# Nanobody substitutions against a Cyanophyceae PH domain-containing protein

The target is a PH domain-containing protein from Cyanophyceae, possibly one domain of it: MTTHFPQFALNFATGSASFSLSPEAAQQWHKALQILLERLKIRSRQQPQEPVEFRYPTEDFSLEMFCNPNIWAGPHAAKVLVTLKTKVLRLSTEVEFSRLQEDLSQYLESLT

The starting nanobody, numbered sequentially rather than by an antibody scheme: EVQLVESGGRLVRTGGSLRLSCAASGSISSFDYVGWFRQAPGKEREVVALINLDIDTTWHADFVKGRFTISRDNAKNTVYLQMNSLKPEDTAVYYCAAFKIRSTRSYWGQGTQVTVSS

In silico complex, binder last:
Amino acid sequence: MTTHFPQFALNFATGSASFSLSPEAAQQWHKALQILLERLKIRSRQQPQEPVEFRYPTEDFSLEMFCNPNIWAGPHAAKVLVTLKTKVLRLSTEVEFSRLQEDLSQYLESLT
Amino acid sequence: EVQLVESGGRLVRTGGSLRLSCAASGSISSFDYVGWFRQAPGKEREVVALINLDIDTTWHADFVKGRFTISRDNAKNTVYLQMNSLKPEDTAVYYCAAFKIRSTRSYWGQGTQVTVSS
């Protein structure tokens, strides 16, 4: 039985992917992006920052996000790697950090 | 343990082309990202182009889009940057760098100077 949570739309440069995202997972993902934002602001060669990850496994699919903030010049330039897997499909794409943060914030607002 | 050595930097005229090479002493496939960065005097180091080695995709910064192309040759354990339509603002030391997405450690070459004259 598929979940009845609202669909989250993940937007990337050439398209989008939609999937069920629980409010709890969305809040945890949002928190991970806030940590990433801070790490993107303060990283330097003298202060390298730990990578950020988010994982959301479900029975039907899994979602993973990774970002190494030390690669990027700052939040405005940063990309995150998002991977969606099912039993028969793997989709990986880079997503702009700022776009994902905006999309996730809008999603969370829609749940109130 | 892994060493990266850049080569190919030189003086070229505006509008010219140049190919940079980055030779690795160990397998670059042990990393998640490999790419090119540049730093001009008095400026911050900036990412120019990357290869995501897991999904085999490339990324190029907007300021080089359409002019520069990153590529690799796994048999030679080498990463390239093809630079076309060079401009004076492309003058910089170009660095090859490799990253694991789950580590704070990064691996850098010593850099190769590219100078574009008017």
């Amino acid at each position: 039985m598929t979940t009845h949570f609202p669909q989250f739309a993940l937007n990337f440069a050439t398209g989008s992917a939609s999937f069920s995202l629980s409010p709890e997972a969305a809040q945890q993902w949002h928190k991970a992006l806030q940590i990433l934002l801070e790490r993107l602001k303060i990283r330097s060669r003298q202060q390298p920052q730990e990578p950020v990850e988010f994982r959301y496994p479900t029975e039907d699919f899994s979602l993973e996000m990774f970002c190494n903030p030390n690669i990027w010049a700052g939040p405005h330039a940063a990309k995150v790697l998002v991977t969606l897997k099912t039993k028969v499909l793997r989709l990986s794409t880079e997503v702009e950090f700022s776009r994902l943060q905006e999309d996730l914030s809008q999603y969370l607002e829609s749940l109130t | 343990e892994v060493q990266l050595v850049e080569s190919g930097g030189r003086l070229v005229r505006t509008g010219g082309s140049l190919r940079l090479s980055c030779a690795a002493s160990g397998s670059i496939s042990s990393f998640d990202y490999v790419g090119w960065f540049r730093q001009a005097p008095g400026k911050e180091r900036e990412v120019v182009a990357l290869i995501n080695l897991d999904i085999d995709t490339t990324w190029h910064a907007d300021f080089v889009k359409g002019r520069f192309t990153i590529s690799r040759d796994n048999a030679k354990n080498t990463v390239y940057l093809q630079m076309n339509s060079l401009k004076p603002e492309d003058t910089a030391v170009y660095y090859c760098a490799a990253f694991k997405i789950r580590s704070t450690r990064s691996y850098w070459g010593q850099g190769t100077q590219v100078t574009v004259s008017s």

All structures and binding outcomes here are predicted, not measured.

Design 1. With valine in place of Tyr33 and aspartate in place of Trp59, the nanobody is predicted to bind less avidly. In the starting design, Tyr33 in CDR1 lies against target Ile71 and hydrogen-bonds to target Glu94, while Trp59 in CDR2 rests on target Trp72 and Lys79. The variant cannot be placed reliably, but valine lacks the hydrogen-bonding hydroxyl and aspartate offers little nonpolar surface, so either could be costly.

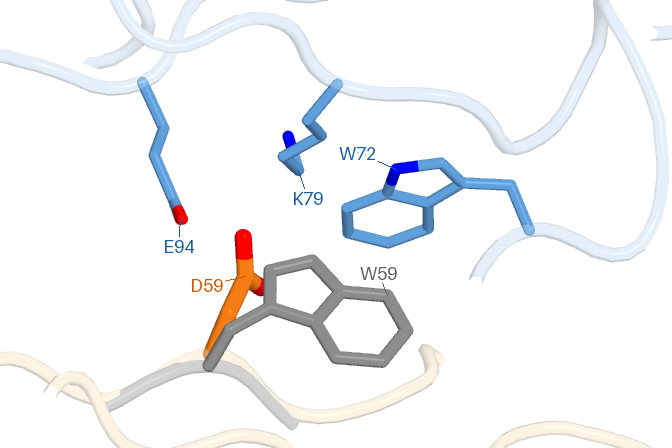
Aspartate in place of Trp59, overlaid on the earlier pose, with the old side chain gray, the new one orange and target Trp72, Lys79 and Glu94 blue. Throughout, dashed lines are the polar contacts of just the one model drawn; the text goes by what most predictions agree on, which may be fewer bonds.

Design 2. Under asparagine in place of Ile101 and tyrosine in place of Thr104, both in CDR3, the modelled interface becomes weaker. Ile101 sits on a hydrophobic patch formed by target strand residues Phe66 and Leu81, and Thr104 meets a target loop at Pro48 and Glu50. The new contacts are uncertain. A polar amide probably suits the patch poorly, and tyrosine may crowd the loop.

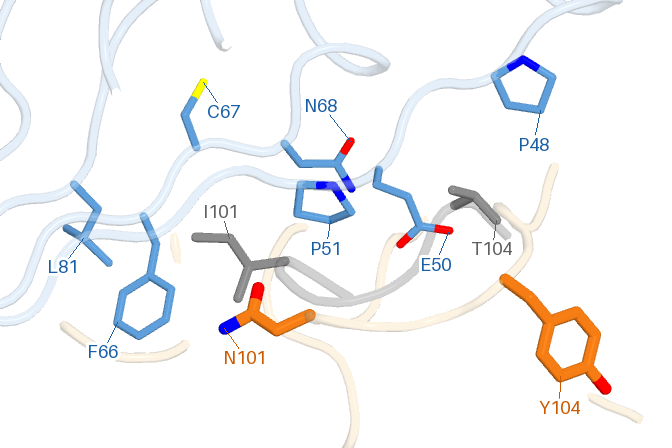
Asparagine in place of Ile101 and tyrosine in place of Thr104, overlaid on the earlier pose beside target Pro48, Glu50, Phe66 and Leu81.

Design 3. Relative to the running best, leucine in place of Ile28 and arginine in place of Thr104 weaken the predicted association. No dependable pose emerges. Ile28 in CDR1 has no consistent target contact, so suspicion falls on position 104, where a long arginine may fit worse than compact threonine despite the opposite charge of target Glu50.

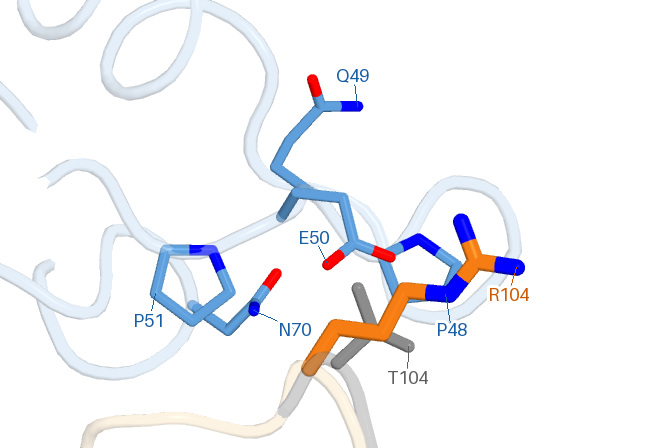
Arginine in place of Thr104, with target Pro48, Gln49, Glu50 and Pro51.

Design 4. On this prediction, arginine in place of Trp59 and threonine in place of Ser103 would make binding about the same. Arg59 still leans on target Trp72, though it brings a positive charge close to target Lys79. Thr103 keeps the hydrogen bond to target Asn68, which uses the binder's backbone and so does not require serine. The starting design remains the running best.

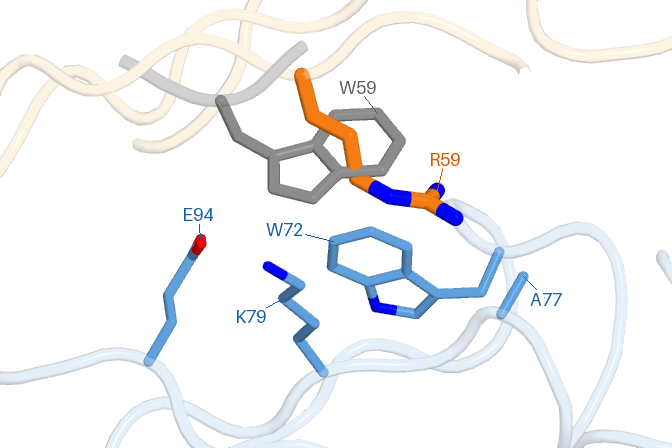
Arginine in place of Trp59, with target Trp72, Lys79 and Glu94.

Design 5. With aspartate in place of Arg102 and glutamate in place of Ser103, the binder is expected to bind less avidly. Arg102 lies on target Phe66 and forms a salt bridge with target Glu53, although target Arg55 is also near. The variant's position is unresolved, but the acidic pair could repel target Glu53, and short aspartate would cover less of the aromatic ring.

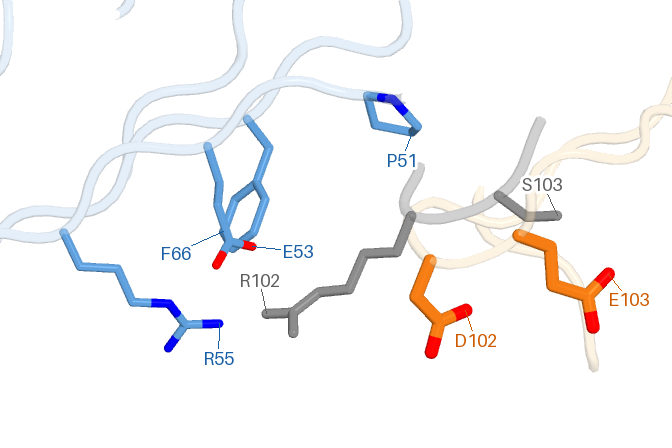
Aspartate in place of Arg102 and glutamate in place of Ser103, overlaid on the earlier pose beside target Glu53, Arg55 and Phe66.

Design 6. Under tryptophan in place of Tyr33 and threonine in place of Ser103, the computed interface becomes weaker, with no trustworthy pose. Thr103 is tolerated in design 4, which makes Trp33 the likelier cause. Though still aromatic, the larger indole may be unable to reproduce tyrosine's combination of packing on target Ile71 and bonding to target Glu94.

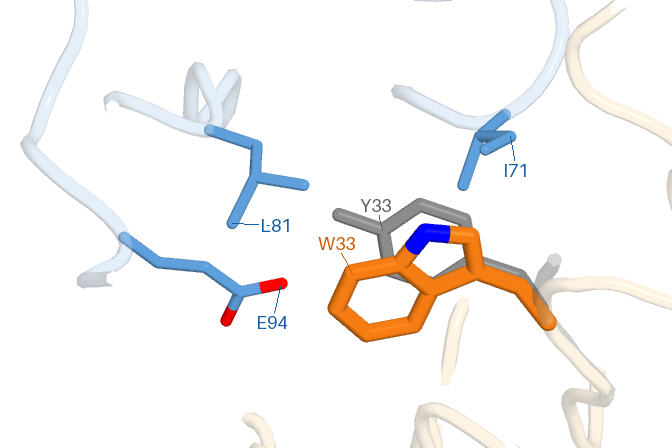
Tryptophan in place of Tyr33, overlaid on the earlier pose beside target Ile71, Leu81 and Glu94.

Design 7. Relative to the running best, isoleucine in place of Phe99 and glutamate in place of Arg105 strengthen the predicted association. Ile99 touches target Ile71 as phenylalanine does, and neither residue at 105 has a steady partner. Elsewhere, binder Arg102 moves its salt bridge from target Glu53 to Glu64, and binder Leu50 loses contact with target Ile71. These contacts do not clearly explain the gain. Both CDR3 substitutions are carried forward.

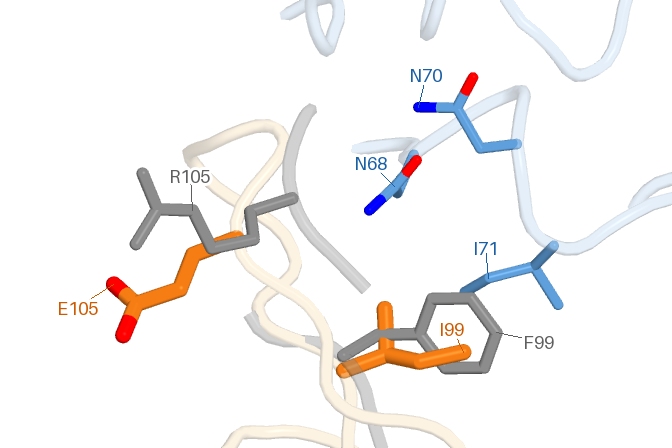
Isoleucine in place of Phe99 and glutamate in place of Arg105, with target Asn68, Asn70 and Ile71.

Design 8. On this prediction, lysine in place of Trp59 and asparagine in place of Lys100 would make binding much weaker. The new contacts cannot be read with confidence. Lys59 might be repelled by target Lys79, yet arginine is tolerated there in design 4, so charge alone is insufficient as an explanation. Lys100 bonds to target Asn68 through its backbone, which asparagine could disturb by reshaping CDR3.

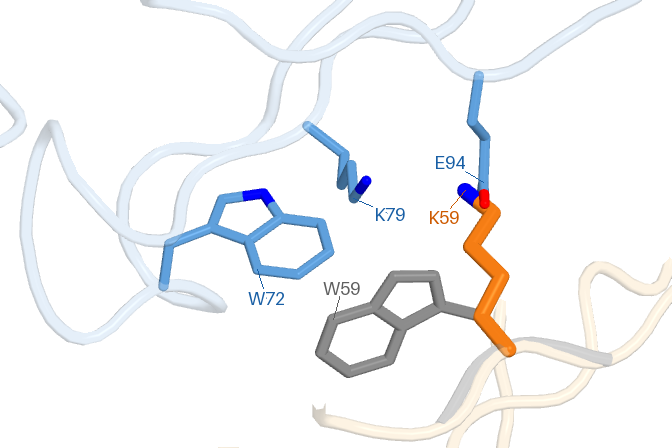
Lysine in place of Trp59, overlaid on the earlier pose beside target Trp72, Lys79 and Glu94.

Design 9. With asparagine in place of Tyr33 and methionine in place of Thr104, the binder is predicted to bind far less avidly and finds no settled position. Asparagine can hydrogen-bond but is probably too short to reach both target Ile71 and Glu94 as tyrosine does. Methionine may add to the cost by putting a longer chain where threonine meets target Glu50.

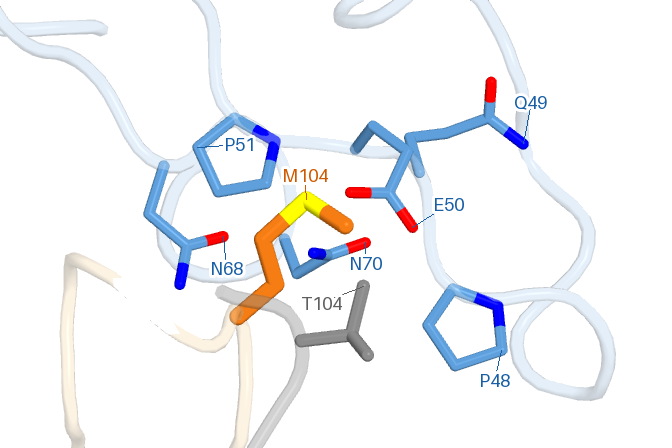
Methionine in place of Thr104, overlaid on the earlier pose beside target Pro48, Glu50 and Pro51.

Design 10. Under leucine in place of Trp59 and threonine in place of Ser103, the modelled interface becomes stronger. Leu59 retains tryptophan's contacts with target Trp72 and Lys79 and adds target Glu94, while Thr103 preserves the backbone bond to target Asn68. Binder Leu50 loses its packing on target Trp72, and binder Arg102 its salt bridge with target Glu64. A better fit of the smaller leucine is plausible, though not isolated. Both substitutions join the running best.

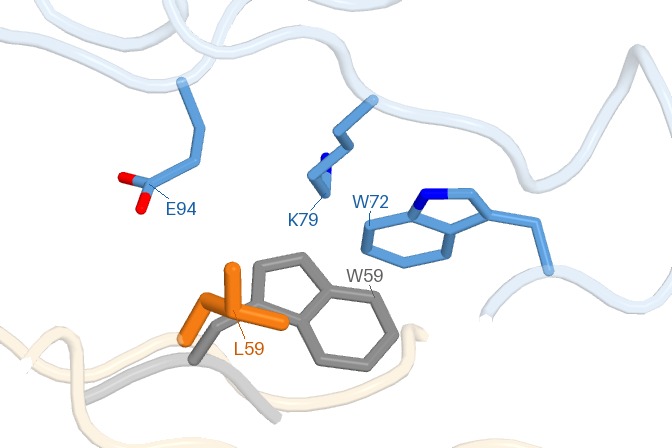
Leucine in place of Trp59, with target Trp72, Lys79 and Glu94.

Design 11. Relative to the running best, leucine in place of Ile101 and proline in place of Thr104 leave the predicted association about the same. Leu101 holds target Phe66 and Leu81 but not Cys67, and Pro104 keeps target Glu50 while trading Pro48 for Pro51. Binder Tyr33 and Leu59 lose contact with target Ile71 and Trp72, respectively. Side chains of similar size appear acceptable at both substituted positions, but neither is kept.

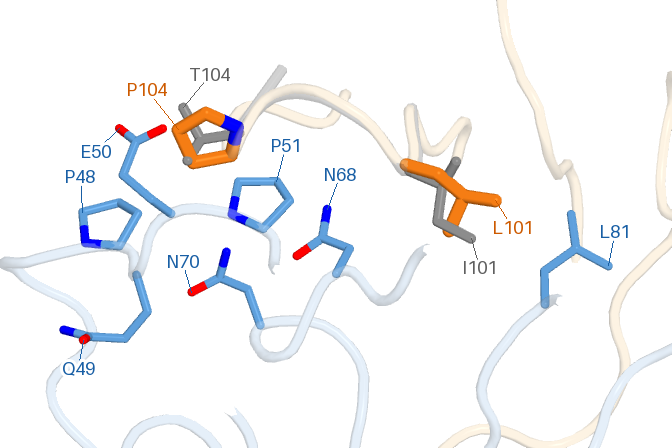
Leucine in place of Ile101 and proline in place of Thr104, with target Pro48, Glu50, Pro51 and Leu81.

Design 12. On this prediction, tyrosine in place of Lys100 and serine in place of Thr103 would make binding stronger. Both positions hydrogen-bond to target Asn68 through the backbone before and after, so the contacts leave the gain unexplained. An effect on the shape of CDR3 is possible. This becomes the running best, with position 103 back at its starting serine.

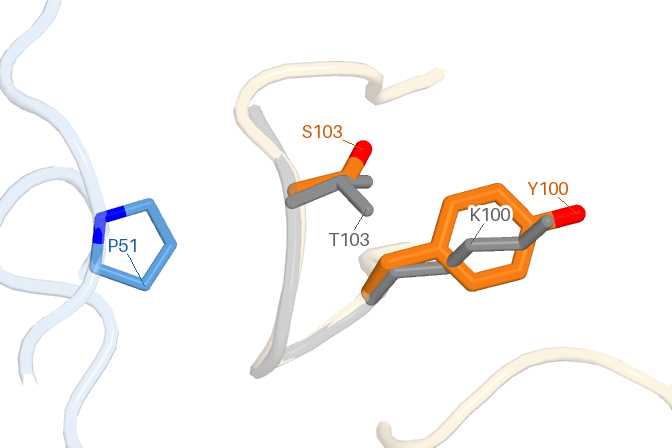
Tyrosine in place of Lys100 and serine in place of Thr103, with target Pro51.

Design 13. With isoleucine in place of Asn52 and asparagine in place of Ile55, both in CDR2, the binder is expected to bind far less avidly. Asn52 hydrogen-bonds to target Glu94, whereas Ile52 rests on target Leu81. Ile55 lies against target Ser92, whereas Asn55 only grazes that residue and target Arg90. The new hydrophobic contact apparently cannot repay the lost bond and looser packing along this target strand.

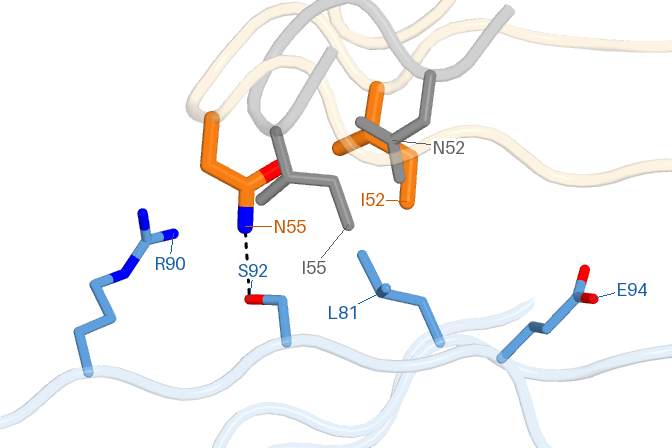
Isoleucine in place of Asn52 and asparagine in place of Ile55, with target Leu81, Arg90, Ser92 and Glu94.

Design 14. Under phenylalanine in place of Leu50 and tyrosine in place of Ser103, the computed interface becomes much weaker. Leu50 in CDR2 brushes target Ile71 and Trp72, and Phe50 brushes only the latter. Tyr103 keeps the backbone bond to target Asn68, but binder Leu59 comes off target Trp72 and binder Arg102 is no longer near target Arg55. The added rings may shift the binder without supplying useful packing.

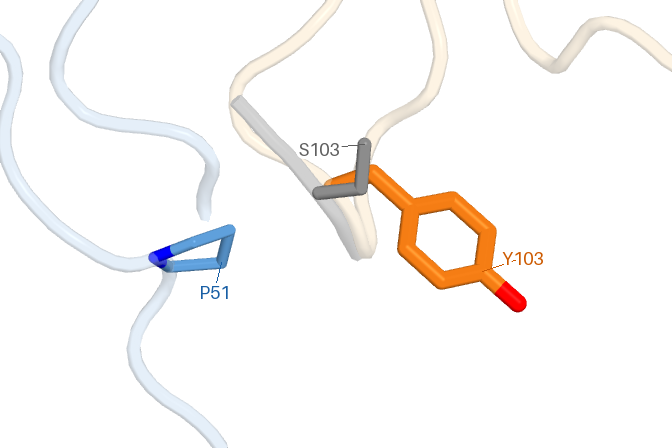
Tyrosine in place of Ser103, with target Pro51.

Design 15. Relative to the running best, tyrosine in place of Arg102 and lysine in place of Thr104 greatly weaken the predicted association. Removing arginine should ease repulsion from target Arg55, but may forfeit its fit on target Phe66. Lysine is another long side chain where threonine meets target Pro48 and Glu50. Without a reliable pose, both explanations are tentative.

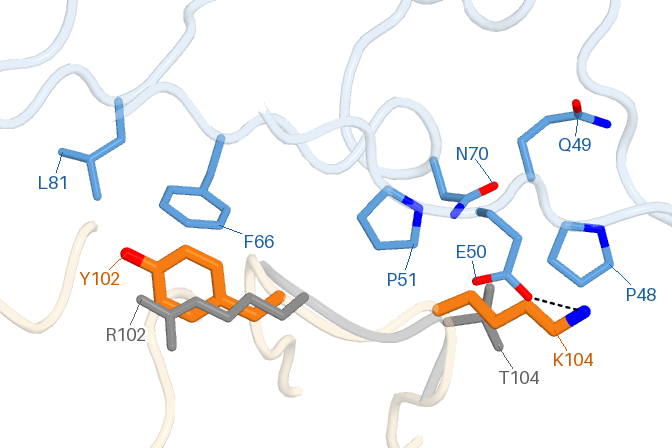
Tyrosine in place of Arg102 and lysine in place of Thr104, with target Pro48, Glu50 and Phe66.

Design 16. On this prediction, tyrosine in place of Leu59 and phenylalanine in place of Ile101 would make binding much weaker. Tyr59 stays on target Trp72 but exchanges target Glu94 for Lys79. Phe101 reaches target Phe66 and Leu81 and loses Cys67. Flat rings may match these surfaces less closely than branched aliphatic chains, although the contact changes are modest for so large a drop.

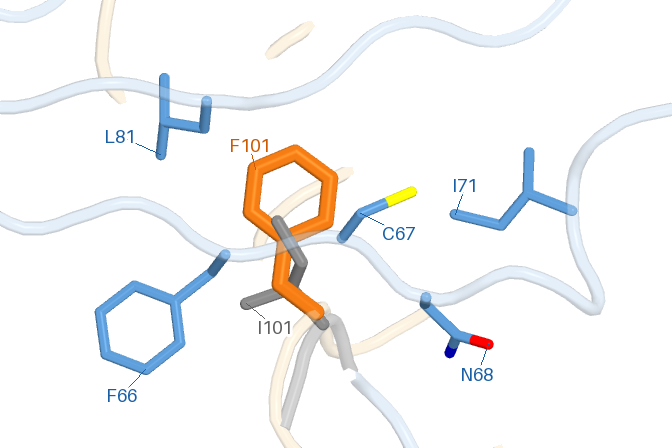
Phenylalanine in place of Ile101, with target Phe66, Cys67 and Leu81.

Design 17. With threonine in place of Asn52 and alanine in place of Arg102, the binder is predicted to bind far less avidly, and its placement is uncertain. Threonine may fall short of target Glu94, the hydrogen-bond partner of binder Asn52. Alanine removes most of the side chain that covers target Phe66. Either loss could contribute.

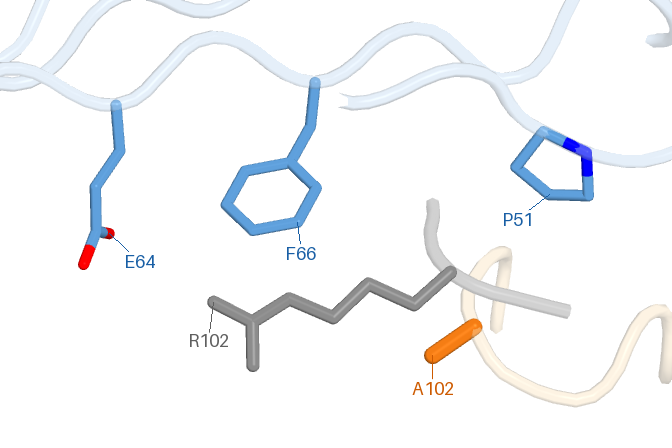
Alanine in place of Arg102, overlaid on the earlier pose beside target Pro51, Glu64 and Phe66.

Design 18. Under methionine in place of Ile101 and histidine in place of Ser103, the modelled interface becomes weaker. Met101 keeps isoleucine's partners and adds target Val80 and a backbone-to-backbone hydrogen bond with target Asn68, to which His103 also bonds. Binder Glu44 gains a salt bridge with target Arg43, and binder Asn52 a hydrogen bond to target Ser92. However, binder Tyr33 leaves target Ile71, and binder Leu59 leaves target Trp72 and Glu94. That lost packing may outweigh the additions.

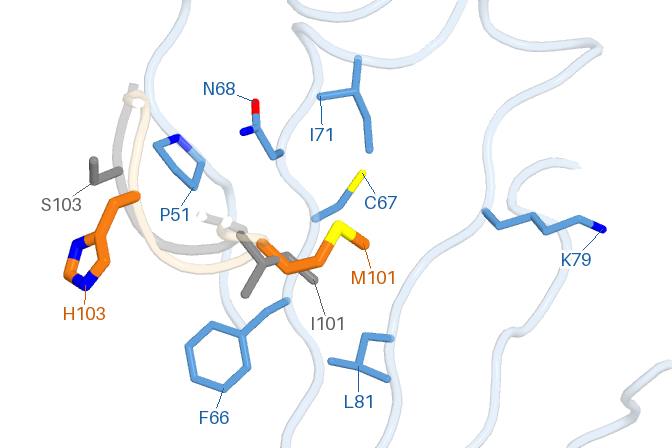
Methionine in place of Ile101 and histidine in place of Ser103, with target Pro51, Phe66, Cys67, Asn68 and Leu81.

Design 19. Relative to the running best, glycine in place of Leu50 and tyrosine in place of Ile101 greatly weaken the predicted association, leaving no convincing pose. Tyrosine may be too bulky for the patch of target Phe66, Cys67 and Leu81. Leu50 has only a light contact with the target, but glycine could remove support for neighbouring binder side chains.

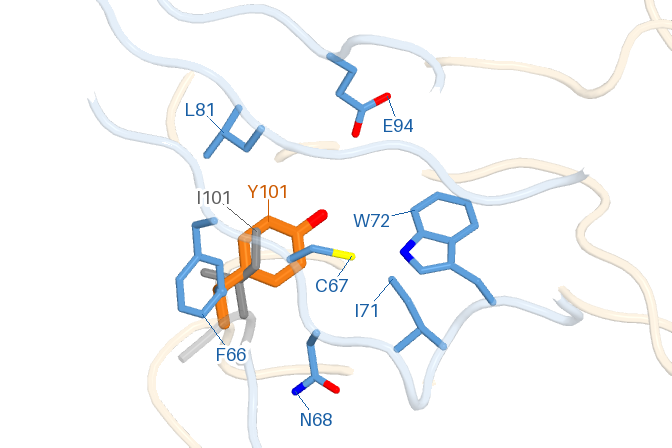
Tyrosine in place of Ile101, with target Phe66, Cys67, Ile71 and Leu81.

The overall best is design 12, which is predicted to bind far better than the starting nanobody and has a confidently modelled interface. It differs from the start by Leu59, Ile99, Tyr100 and Glu105.

Its sequence: EVQLVESGGRLVRTGGSLRLSCAASGSISSFDYVGWFRQAPGKEREVVALINLDIDTTLHADFVKGRFTISRDNAKNTVYLQMNSLKPEDTAVYYCAAIYIRSTESYWGQGTQVTVSS

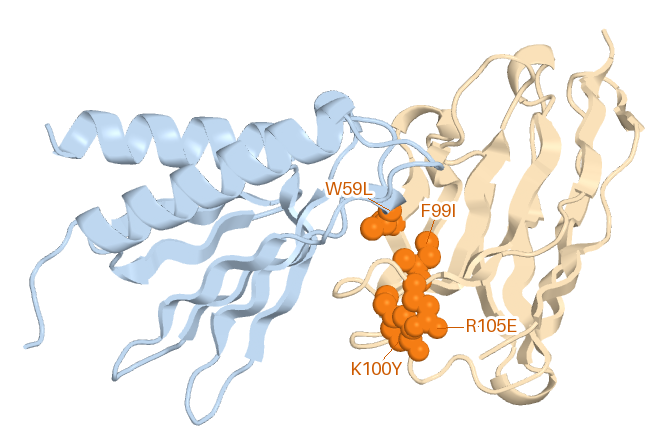
The whole final complex, with the target pale blue, the binder pale orange and the side chains that differ from the start as orange spheres.

The predictions favor a binder that covers two nonpolar areas of the target and makes polar contacts around them. Because substitutions come in pairs, preferences at single positions are inferences. The first area, the target's helical Ile71 and Trp72, is met by binder Tyr33, Leu59 and Ile99, with framework Phe37 and Val47. Tyrosine appears best at 33, where it both packs and hydrogen-bonds to target Glu94, and branched aliphatic chains suit 59 and 99. Along the nearby target strand, the favored design keeps binder Asn52 bonded to target Glu94, Asp54 paired with target Arg90 and Ile55 against target Ser92.

The second area, target Phe66, Cys67 and Leu81, favors isoleucine or leucine at binder position 101, with arginine beside it at 102. Binder positions 100 and 103 hold target Asn68 through their backbones, with tyrosine favored at 100 and a small serine or threonine at 103. A compact threonine or proline at 104 suits the target loop around Glu50.

The predictions argue against aromatic or polar replacements at binder position 101, large side chains at 103 and 104, and giving up Tyr33, Asn52 or Arg102. They also disfavor extra contacts that come at the expense of packing on target Ile71 and Trp72.